Designing an antibody Fv against a META domain-containing protein

The target was a META domain-containing protein from Leucobacter allii.

Target sequence: MGNVQEDIVGTWRSEEPGAPELTFAEDGAVSGTDGCNRIVSRYTVAEDRAVIEAFATTKMACQGVDTWLGAASEAVPDGTELQILNSGGDAIGVLERVE

Starting Fv, numbered sequentially along each chain: VH: EVQLVQSGAEVKKPGASVKVSCKASGYTFTDHKISWVRQAPGQRLEWMGYITIRLNLQKYNEKFTGRVTITRDTSASTAYMELSSLRSEDTAVYYCAREYYYRGPRGVDLFDYWGQGTLVTVSS VL: DIQMTQSPSSLSASVGDRVTITCRASQDISNYLNWYQQKPGKAPKLLLYYADNLESGVPSRFSGSGSGTDYTLTISSLQPEDFATYFCQQSKRSPRTFGGGTKVEIK

Modelled complex:
């Protein structure tokens, strides 16, 4: 079992249209895009995951882009993959480590 | 001792489904992903998908989307792979494999323990 | 998908020979590459991970090298138990993909 703080830090992206992306900084900042809208928030580490603070964002639609990452509430690192959950605890997608 | 023990060989007709089991022992079942990998005679290994046991979340190779379902029963420490709408080209040995994350300077996912394999033969 | 191309597809060698197997990825995989040995009728066995790290219990005659898109498995002095098929596998991106394999046969 690794250290979630060490595991989560860095940039995670999906190659799907819009290239949704999250970057977790060591100082607790998280930023990125849902493929259409900017994401700016903060996170705290709990047992096996990062808990992302609720954030306001524009809800623009971009043709051909699924903006699912905008509903991110928790991120669970699992090897080179990051499992993303919404506030209801449902899995909504997976990002892959860039760096 | 880590072990993955799979169910026995199956012979199926085209159009049927097959469900292969993979019973894990010797480790905390919920701590690792389980992947399914197949090998047709004389062909390369082909990753089908994984399940994150703790989260009950699957990722599939899009090649198999719509035909493969991976599940688990944590009380039985057992993962399952079901392949539907079988064709003759699905004849292969199907393996389950435990994923392990080597942390090192940079981490890598690898398959450190494999089941013995399950031959599925699809013939009319 | 990241395509993995191995060469040669087969080779014949004698005990004591130095054997070199090449694996090329269709894009940078940043050393997220593993090597497996597979004998007939058996599951693959992990040999090396992260390009050049030896798995526990694997003899030191096996070594790995490479970076970016080009990776090499070397057997410095082939032994009778090394006649098998060798596969590379990348874990940089989903789906995990394997090379086509290199069959090492006795000459």

All structures and binding effects described here came from a predictive model, and none was measured at the bench.

1. The first design combined heavy-chain p.Tyr50Phe, p.Arg54His and p.Arg103Gly. Tyr50 had hydrogen-bonded to target Glu81 and Gln83, Arg54 had grazed Met1 and Asp48, and Arg103 had formed a salt bridge with Asp7. Predicted binding was greatly reduced, and the starting Fv remained the baseline. No reliable complex emerged, possibly because a hydroxyl and a positive charge facing acidic groups were both removed.

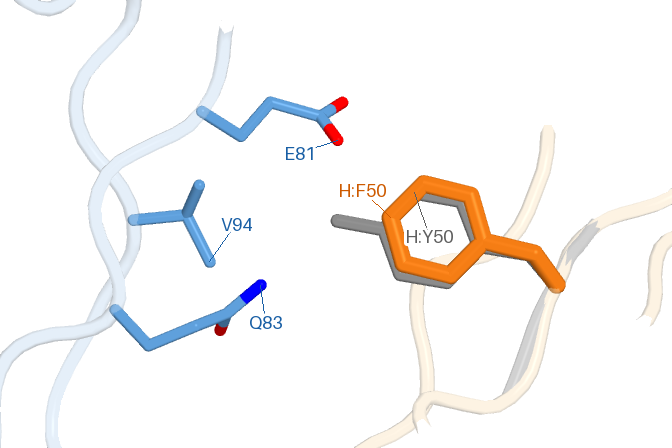
Heavy-chain p.Tyr50Phe on the baseline pose near target Glu81, Gln83 and Val94, with the old side chain gray, the new one orange and target residues blue. Here and below, any dashes link polar atoms that lie close in one sampled model; only those that persist from model to model count as bonds in the text.

2. The next replacements were heavy-chain p.Lys33Arg, p.Thr52Ile and p.Asp109Ser. Lys33 had formed salt bridges with target Asp78 and Glu81, Thr52 had brushed Asp78 and Gln83, and Asp109 had hydrogen-bonded to Thr80. The set was computed to be strongly unfavorable. The Fv could not be placed with confidence, suggesting that this polar patch was sensitive to side-chain shape or hydrogen bonding.

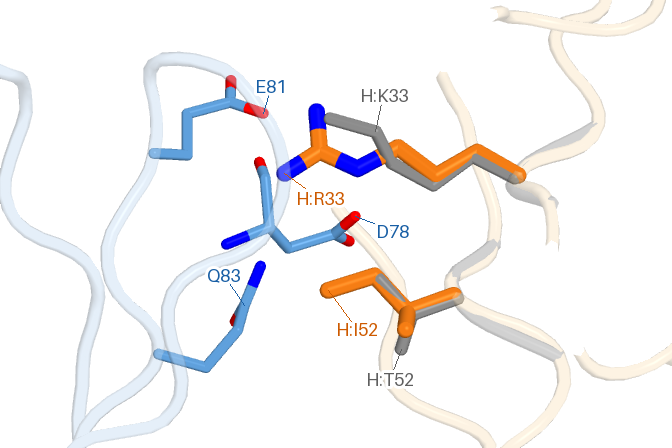
Heavy-chain p.Lys33Arg and p.Thr52Ile on the baseline pose, near target Asp78, Glu81 and Gln83.

3. Heavy-chain p.Thr52Asn was paired with light-chain p.Ser30Tyr. Thr52 had only skimmed target Asp78 and Gln83, and Ser30 had lacked a steady partner. Predicted affinity increased, making this design the baseline. Asn52 hydrogen-bonded to target Asp78, Tyr30 lay against Glu99, and light-chain Lys92 gained a bond to the backbone of target Arg97. The longer side chains probably reached across gaps, though their contributions could not be separated.

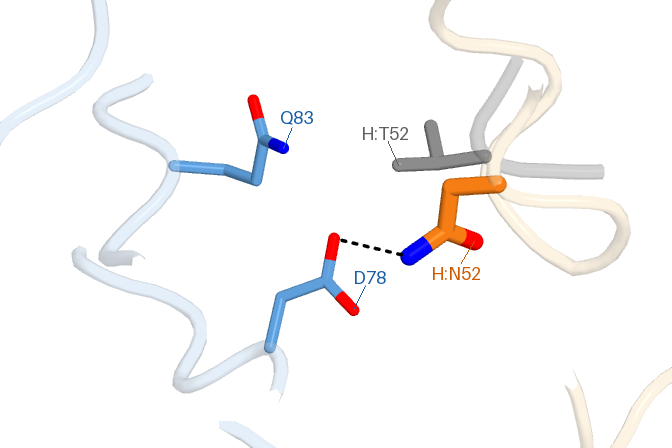
Heavy-chain p.Thr52Asn beside target Asp78 and Gln83.

4. Heavy-chain p.Lys33Arg and p.Asn52Ile changed two partners of target Asp78, with Lys33 also having engaged Glu81. This design was predicted to bind far worse and gave no dependable pose. Arg33 and Ile52 had now fared badly together with or without a replacement at heavy-chain 109, perhaps because a bulkier cation and a hydrocarbon fitted poorly around the aspartate.

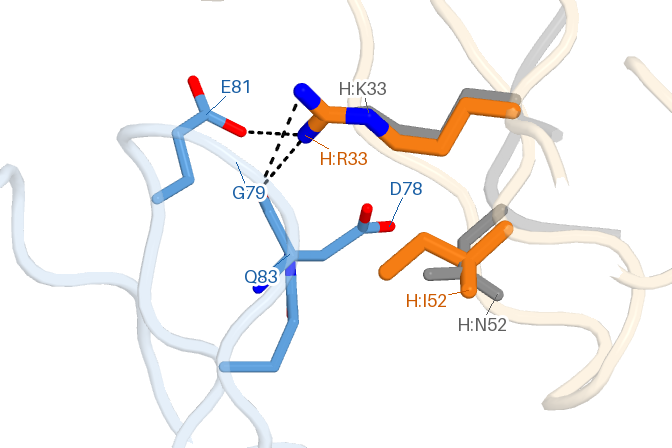
Heavy-chain p.Lys33Arg and p.Asn52Ile near target Asp78, Glu81 and Gln83.

5. Heavy-chain p.Leu55Ile accompanied light-chain p.Tyr30His. Leu55 had rested against target Val76 and Gln83, and Tyr30 against Glu99. Predicted affinity decreased sharply. Ile55 kept only Gln83, and light-chain Lys92 lost its bond to target Arg97, although His30 added a hydrogen bond to Glu99. Poorer packing by the β-branched isoleucine or the smaller ring may have outweighed the gain.

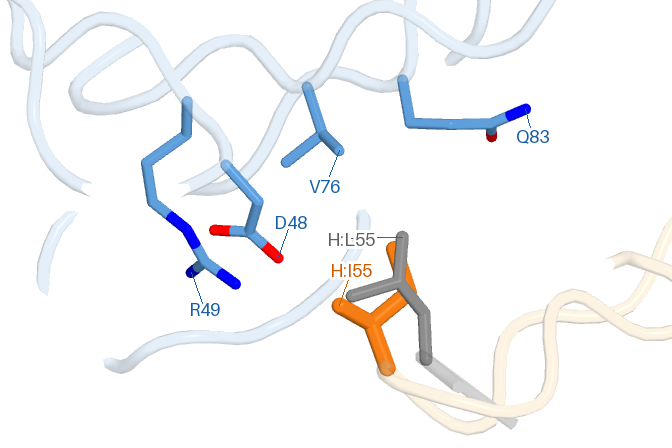
Heavy-chain p.Leu55Ile near target Val76 and Gln83.

6. This design introduced heavy-chain p.Leu57Phe, p.Tyr100Phe and p.Asp109Gln. Leu57 had touched target Gln83 and Ala91, Tyr100 had made no lasting contact, and Asp109 had engaged Gly79 and Thr80. Predicted binding was improved, and all three were carried forward. Phe57 additionally reached target Gly93 and Val94, and Gln109 bonded to Thr80 and the Asp78 backbone, while Phe100 stayed unengaged. Plausibly, the ring at 57 covered the strand better, and a neutral amide suited the acidic surroundings of 109.

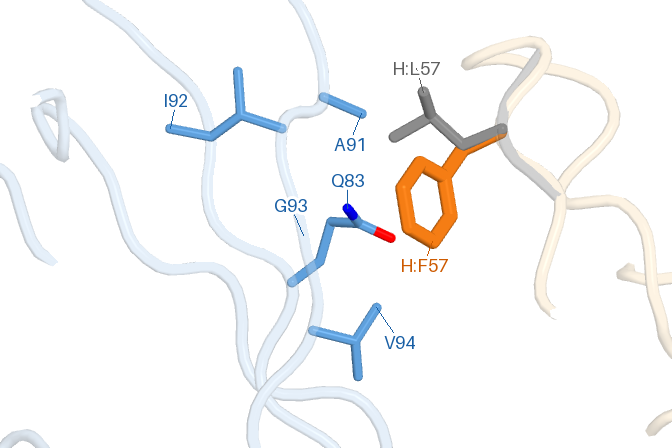
Heavy-chain p.Leu57Phe near target Gln83, Ala91, Gly93 and Val94, with the old binder laid onto the new pose.

7. Heavy-chain p.Tyr101Arg was joined by light-chain p.Lys92Glu and p.Arg93His. Tyr101 had covered target Asp78 and Gly79, both light-chain residues had bonded to the Arg97 backbone, and Lys92 also to that of Val98. The replacements were expected to hurt severely. No trustworthy pose remained, and the loss of light-chain positive charge near target Glu96 and Glu99 was one possible cause.

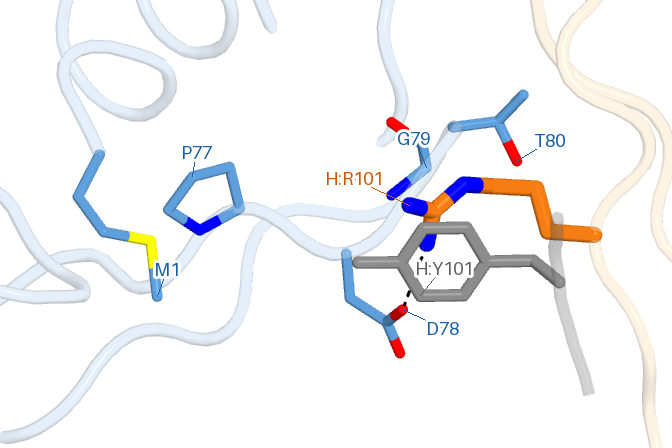
Heavy-chain p.Tyr101Arg near target Pro77, Asp78 and Gly79.

8. Heavy-chain p.Gln109Leu came with light-chain p.Tyr30Ser and p.Glu55Ala. Gln109 had bonded to target Asp78 and Thr80, Tyr30 had touched Glu99, and Glu55 had lacked stable contacts. Predicted binding was reduced. Leu109 lay against target Asp78 and Gly79 without hydrogen bonds, Ser30 scarcely reached Glu99, and light-chain Lys92 lost its bonds to target Arg97 and Val98. Both lost polar bonds and thinner packing probably contributed.

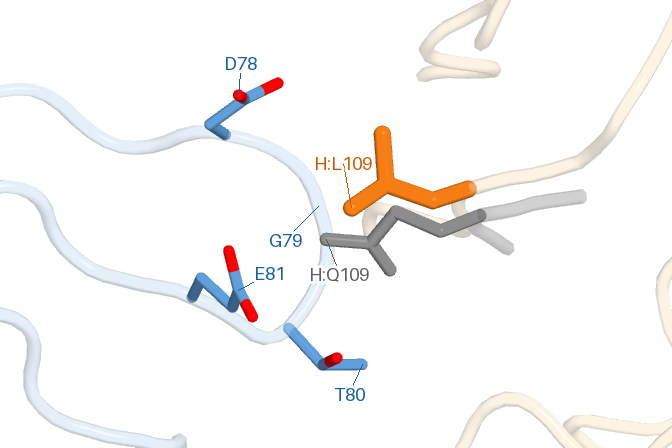
Heavy-chain p.Gln109Leu beside target Asp78, Gly79 and Thr80.

9. Heavy-chain p.Phe57Tyr altered the ring lying on target Gln83, Ala91, Gly93 and Val94, while light-chain p.Arg96Ser replaced a salt-bridge partner of target Glu81. The pair was computed to be highly unfavorable, leaving the binding mode uncertain. Removing the charge or burying a hydroxyl could have been responsible.

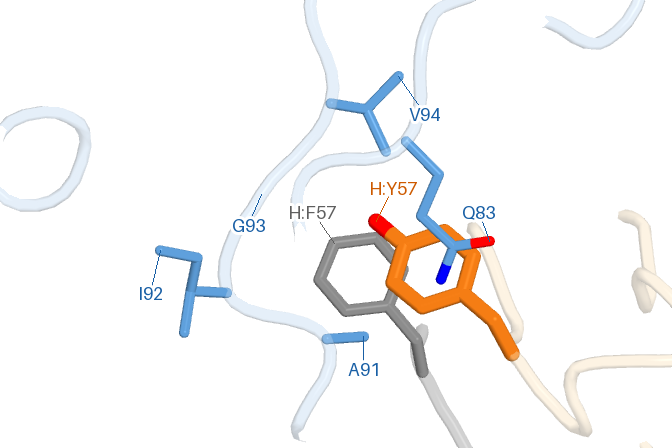
Heavy-chain p.Phe57Tyr near target Gln83, Ala91, Gly93 and Val94.

10. Heavy-chain p.Asn52Ser and p.Phe57Leu were combined with light-chain p.Lys92Leu. Asn52 by now only brushed target Gln83, Phe57 covered the patch around Gly93, and Lys92 bonded to the Arg97 and Val98 backbone. Predicted affinity decreased greatly. In a shifted pose, Ser52 bonded to target Asp78, but Leu57 missed Gly93 and Val94, and Leu92 merely grazed Glu96. The new bonds apparently could not offset these losses.

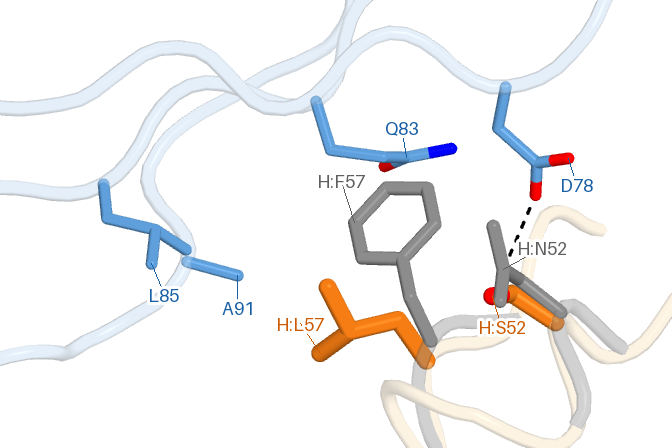
Heavy-chain p.Phe57Leu and p.Asn52Ser near target Asp78, Gln83 and Ala91, with the old binder laid onto the new pose.

11. Heavy-chain p.Tyr102Lys and p.Leu110Phe changed two CDR-H3 residues without persistent target contacts. The design was predicted to bind far better and became the baseline. Neither new residue engaged the target, so their own contacts explained nothing. Elsewhere, heavy-chain Pro105 settled against target Asn3 and Glu6, and heavy-chain Lys59 formed a salt bridge with target Glu96. The replacements may have acted indirectly, by adjusting the loop's shape.

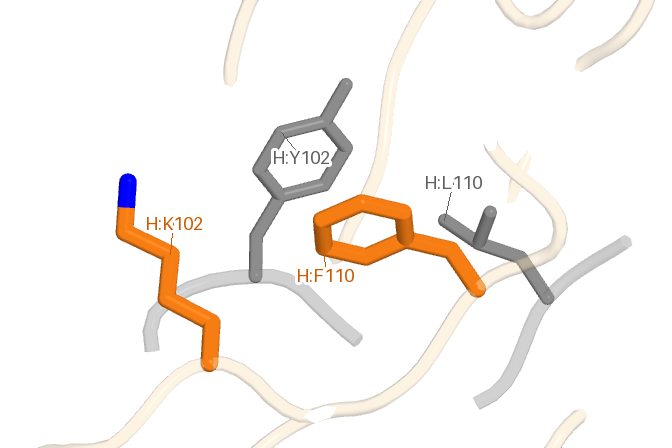
Heavy-chain p.Tyr102Lys and p.Leu110Phe, with no target residue close enough to draw.

12. Heavy-chain p.Lys59Trp and p.Gly104Tyr followed. Lys59 had touched target Val94 and paired with Glu96, while Gly104 had skimmed Asn3 and Asp7. Predicted binding was sharply reduced. Trp59 contacted target Glu81, Val94 and Glu96 without a salt bridge, and Tyr104 met Met1 and Gly2. Heavy-chain Pro105 lost its hold on the target helix, suggesting that the added bulk displaced useful contacts.

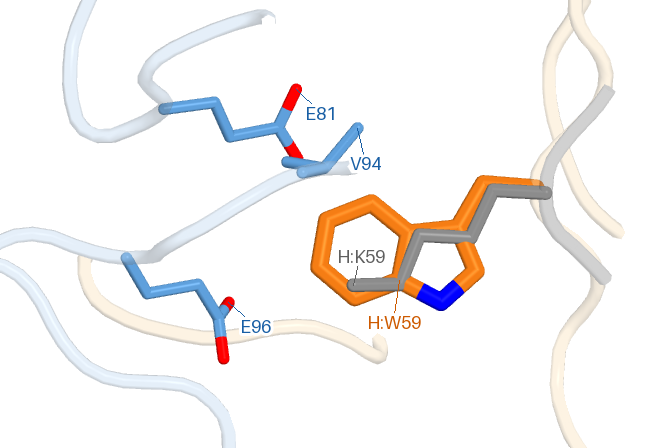
Heavy-chain p.Lys59Trp near target Glu81, Val94 and Glu96.

13. The next design carried heavy-chain p.Gly104Lys and p.Arg106Gln. Gly104 had lightly touched the target helix, and Arg106 had bonded to the Glu99 backbone while close to the like-charged Arg97. These replacements were expected to hurt. Neither found a steady partner, and heavy-chain Pro105 left target Asn3 and Glu6. Any relief of repulsion seemed too small to compensate.

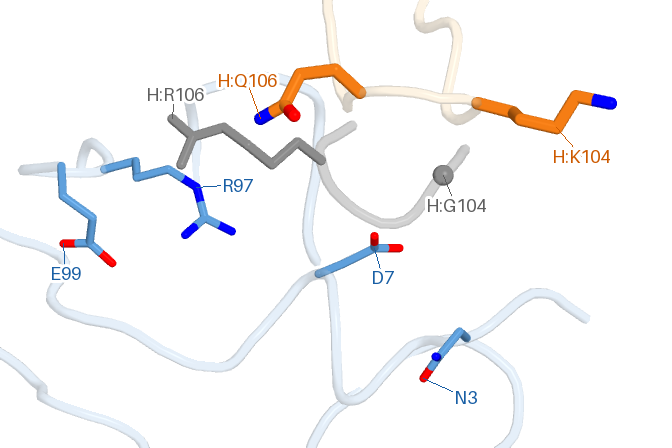
Heavy-chain p.Arg106Gln and p.Gly104Lys with target Asn3, Asp7, Arg97 and Glu99.

14. Heavy-chain p.Lys33Ile and p.Tyr101His were made together. Lys33 had bridged target Asp78 and Glu81, and Tyr101 had bonded to Asp7 while covering Pro77 through Gly79. The design was predicted to bind much worse. His101 hydrogen-bonded to target Asp78 but covered less surface, and Ile33 hardly reached it. The missing salt bridges and shorter ring were likely causes.

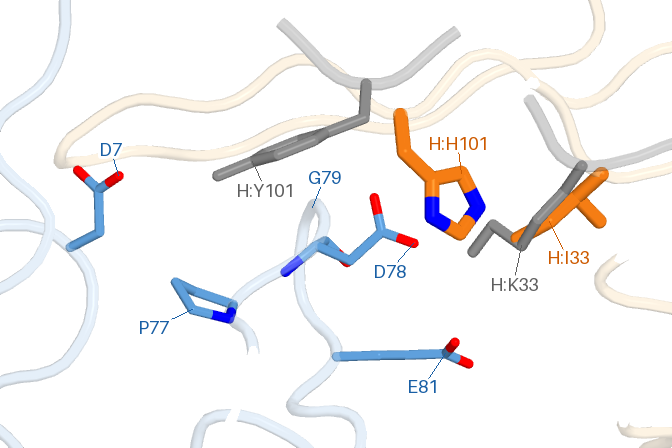
Heavy-chain p.Tyr101His and p.Lys33Ile near target Asp7, Asp78 and Glu81.

15. Heavy-chain p.Gln109Asp and light-chain p.Tyr30Ser restored two starting residues. Gln109 had engaged target Gly79 and Thr80, and Tyr30 had leaned on Glu99. Predicted affinity decreased steeply. Asp109 kept the same contacts, but Ser30 held none, and the pose moved, loosening the packing of heavy-chain Leu55 and Phe57. The lost ring or the added negative charge may have prompted the shift.

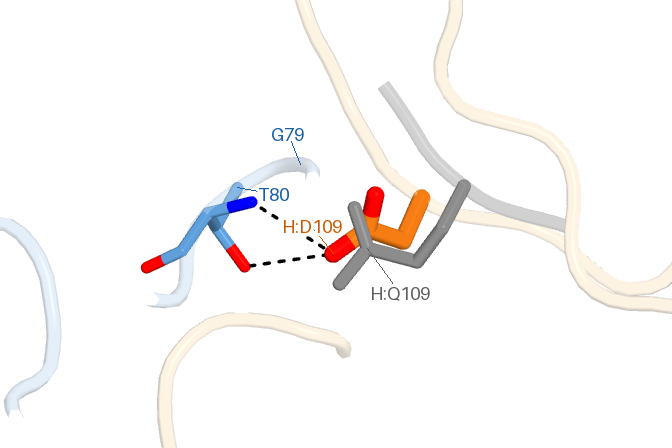
Heavy-chain p.Gln109Asp beside target Gly79 and Thr80.

16. Heavy-chain p.Gly107Gln and light-chain p.Ser91Gln enlarged residues whose backbones had bonded to target Asp7 and Thr80, respectively. The result was computed to be very unfavorable. Both glutamines still bonded to those partners, but heavy-chain Leu55, Lys59 and Pro105 lost contacts. Local bonding did not explain the outcome, although crowding was possible.

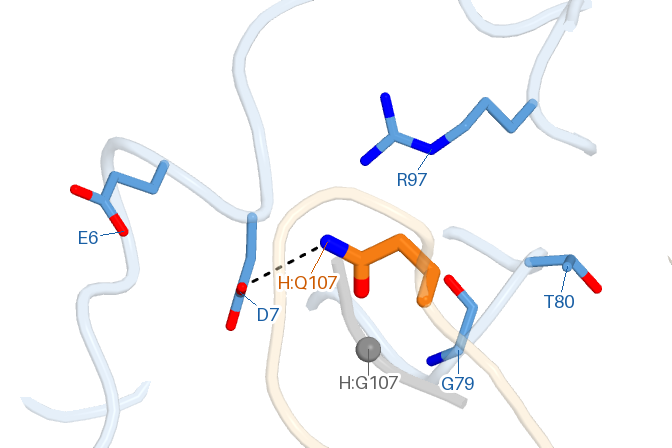
Heavy-chain p.Gly107Gln near target Asp7 and Gly79.

17. Heavy-chain p.Arg106Tyr and light-chain p.Tyr30Asn changed two partners of target Glu99. Predicted binding was greatly reduced. Tyr106 lay against target Arg97, Asn30 only brushed Glu99, and heavy-chain Pro105 came away from the target helix. A weaker grip on both ends of the target chain was a plausible reason.

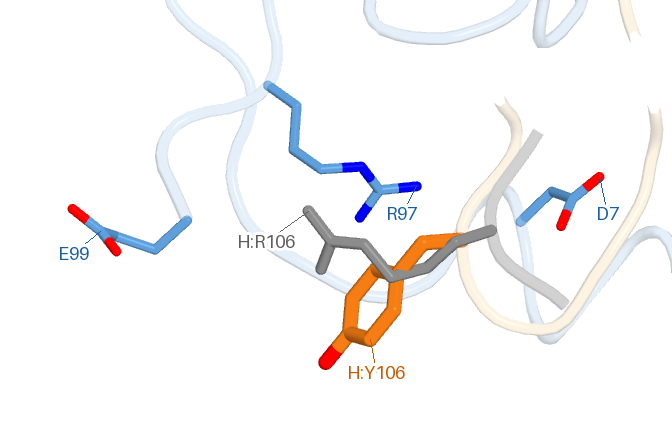
Heavy-chain p.Arg106Tyr near target Asp7, Arg97 and Glu99.

Design 11 was the best overall and was predicted to bind far better than the start. It carried heavy-chain p.Thr52Asn, p.Leu57Phe, p.Tyr100Phe, p.Tyr102Lys, p.Asp109Gln and p.Leu110Phe, with light-chain p.Ser30Tyr.

Final Fv: VH: EVQLVQSGAEVKKPGASVKVSCKASGYTFTDHKISWVRQAPGQRLEWMGYINIRLNFQKYNEKFTGRVTITRDTSASTAYMELSSLRSEDTAVYYCAREFYKRGPRGVQFFDYWGQGTLVTVSS VL: DIQMTQSPSSLSASVGDRVTITCRASQDIYNYLNWYQQKPGKAPKLLLYYADNLESGVPSRFSGSGSGTDYTLTISSLQPEDFATYFCQQSKRSPRTFGGGTKVEIK

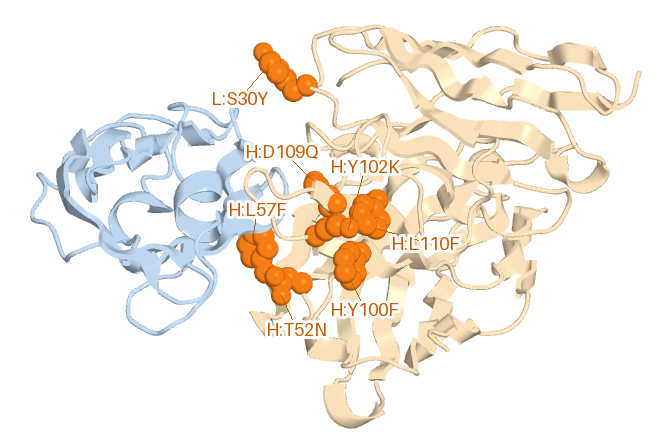
The final complex, with the target pale blue, the binder pale orange and side chains that differ from the start as orange spheres.

For this target, the predictions favored positive charges facing its acidic groups: heavy-chain Lys33 at target Asp78 and Glu81, heavy-chain Lys59 at target Glu96, and light-chain Arg96 at target Glu81, which also accepted a hydrogen bond from heavy-chain Tyr50. They favored nonpolar heavy-chain Leu55 and Phe57 over the strands around target Ala91, and aromatic heavy-chain Tyr101 with neutral, polar Gln109 around target Gly79. The target's C-terminal residues were best matched by light-chain Tyr30 and by long, basic hydrogen-bond donors at light-chain 92 and 93 and heavy-chain 106.

The largest predicted gain came from heavy-chain Lys102 and Phe110 together, which lacked steady target contacts but accompanied closer packing of heavy-chain Pro105 on the target helix. The predictions disfavored designs that removed interface cations, shrank contacting rings, paired heavy-chain Arg33 with Ile52, or enlarged heavy-chain Gly104 or Gly107. Because every design combined replacements, each single-position preference remained an inference.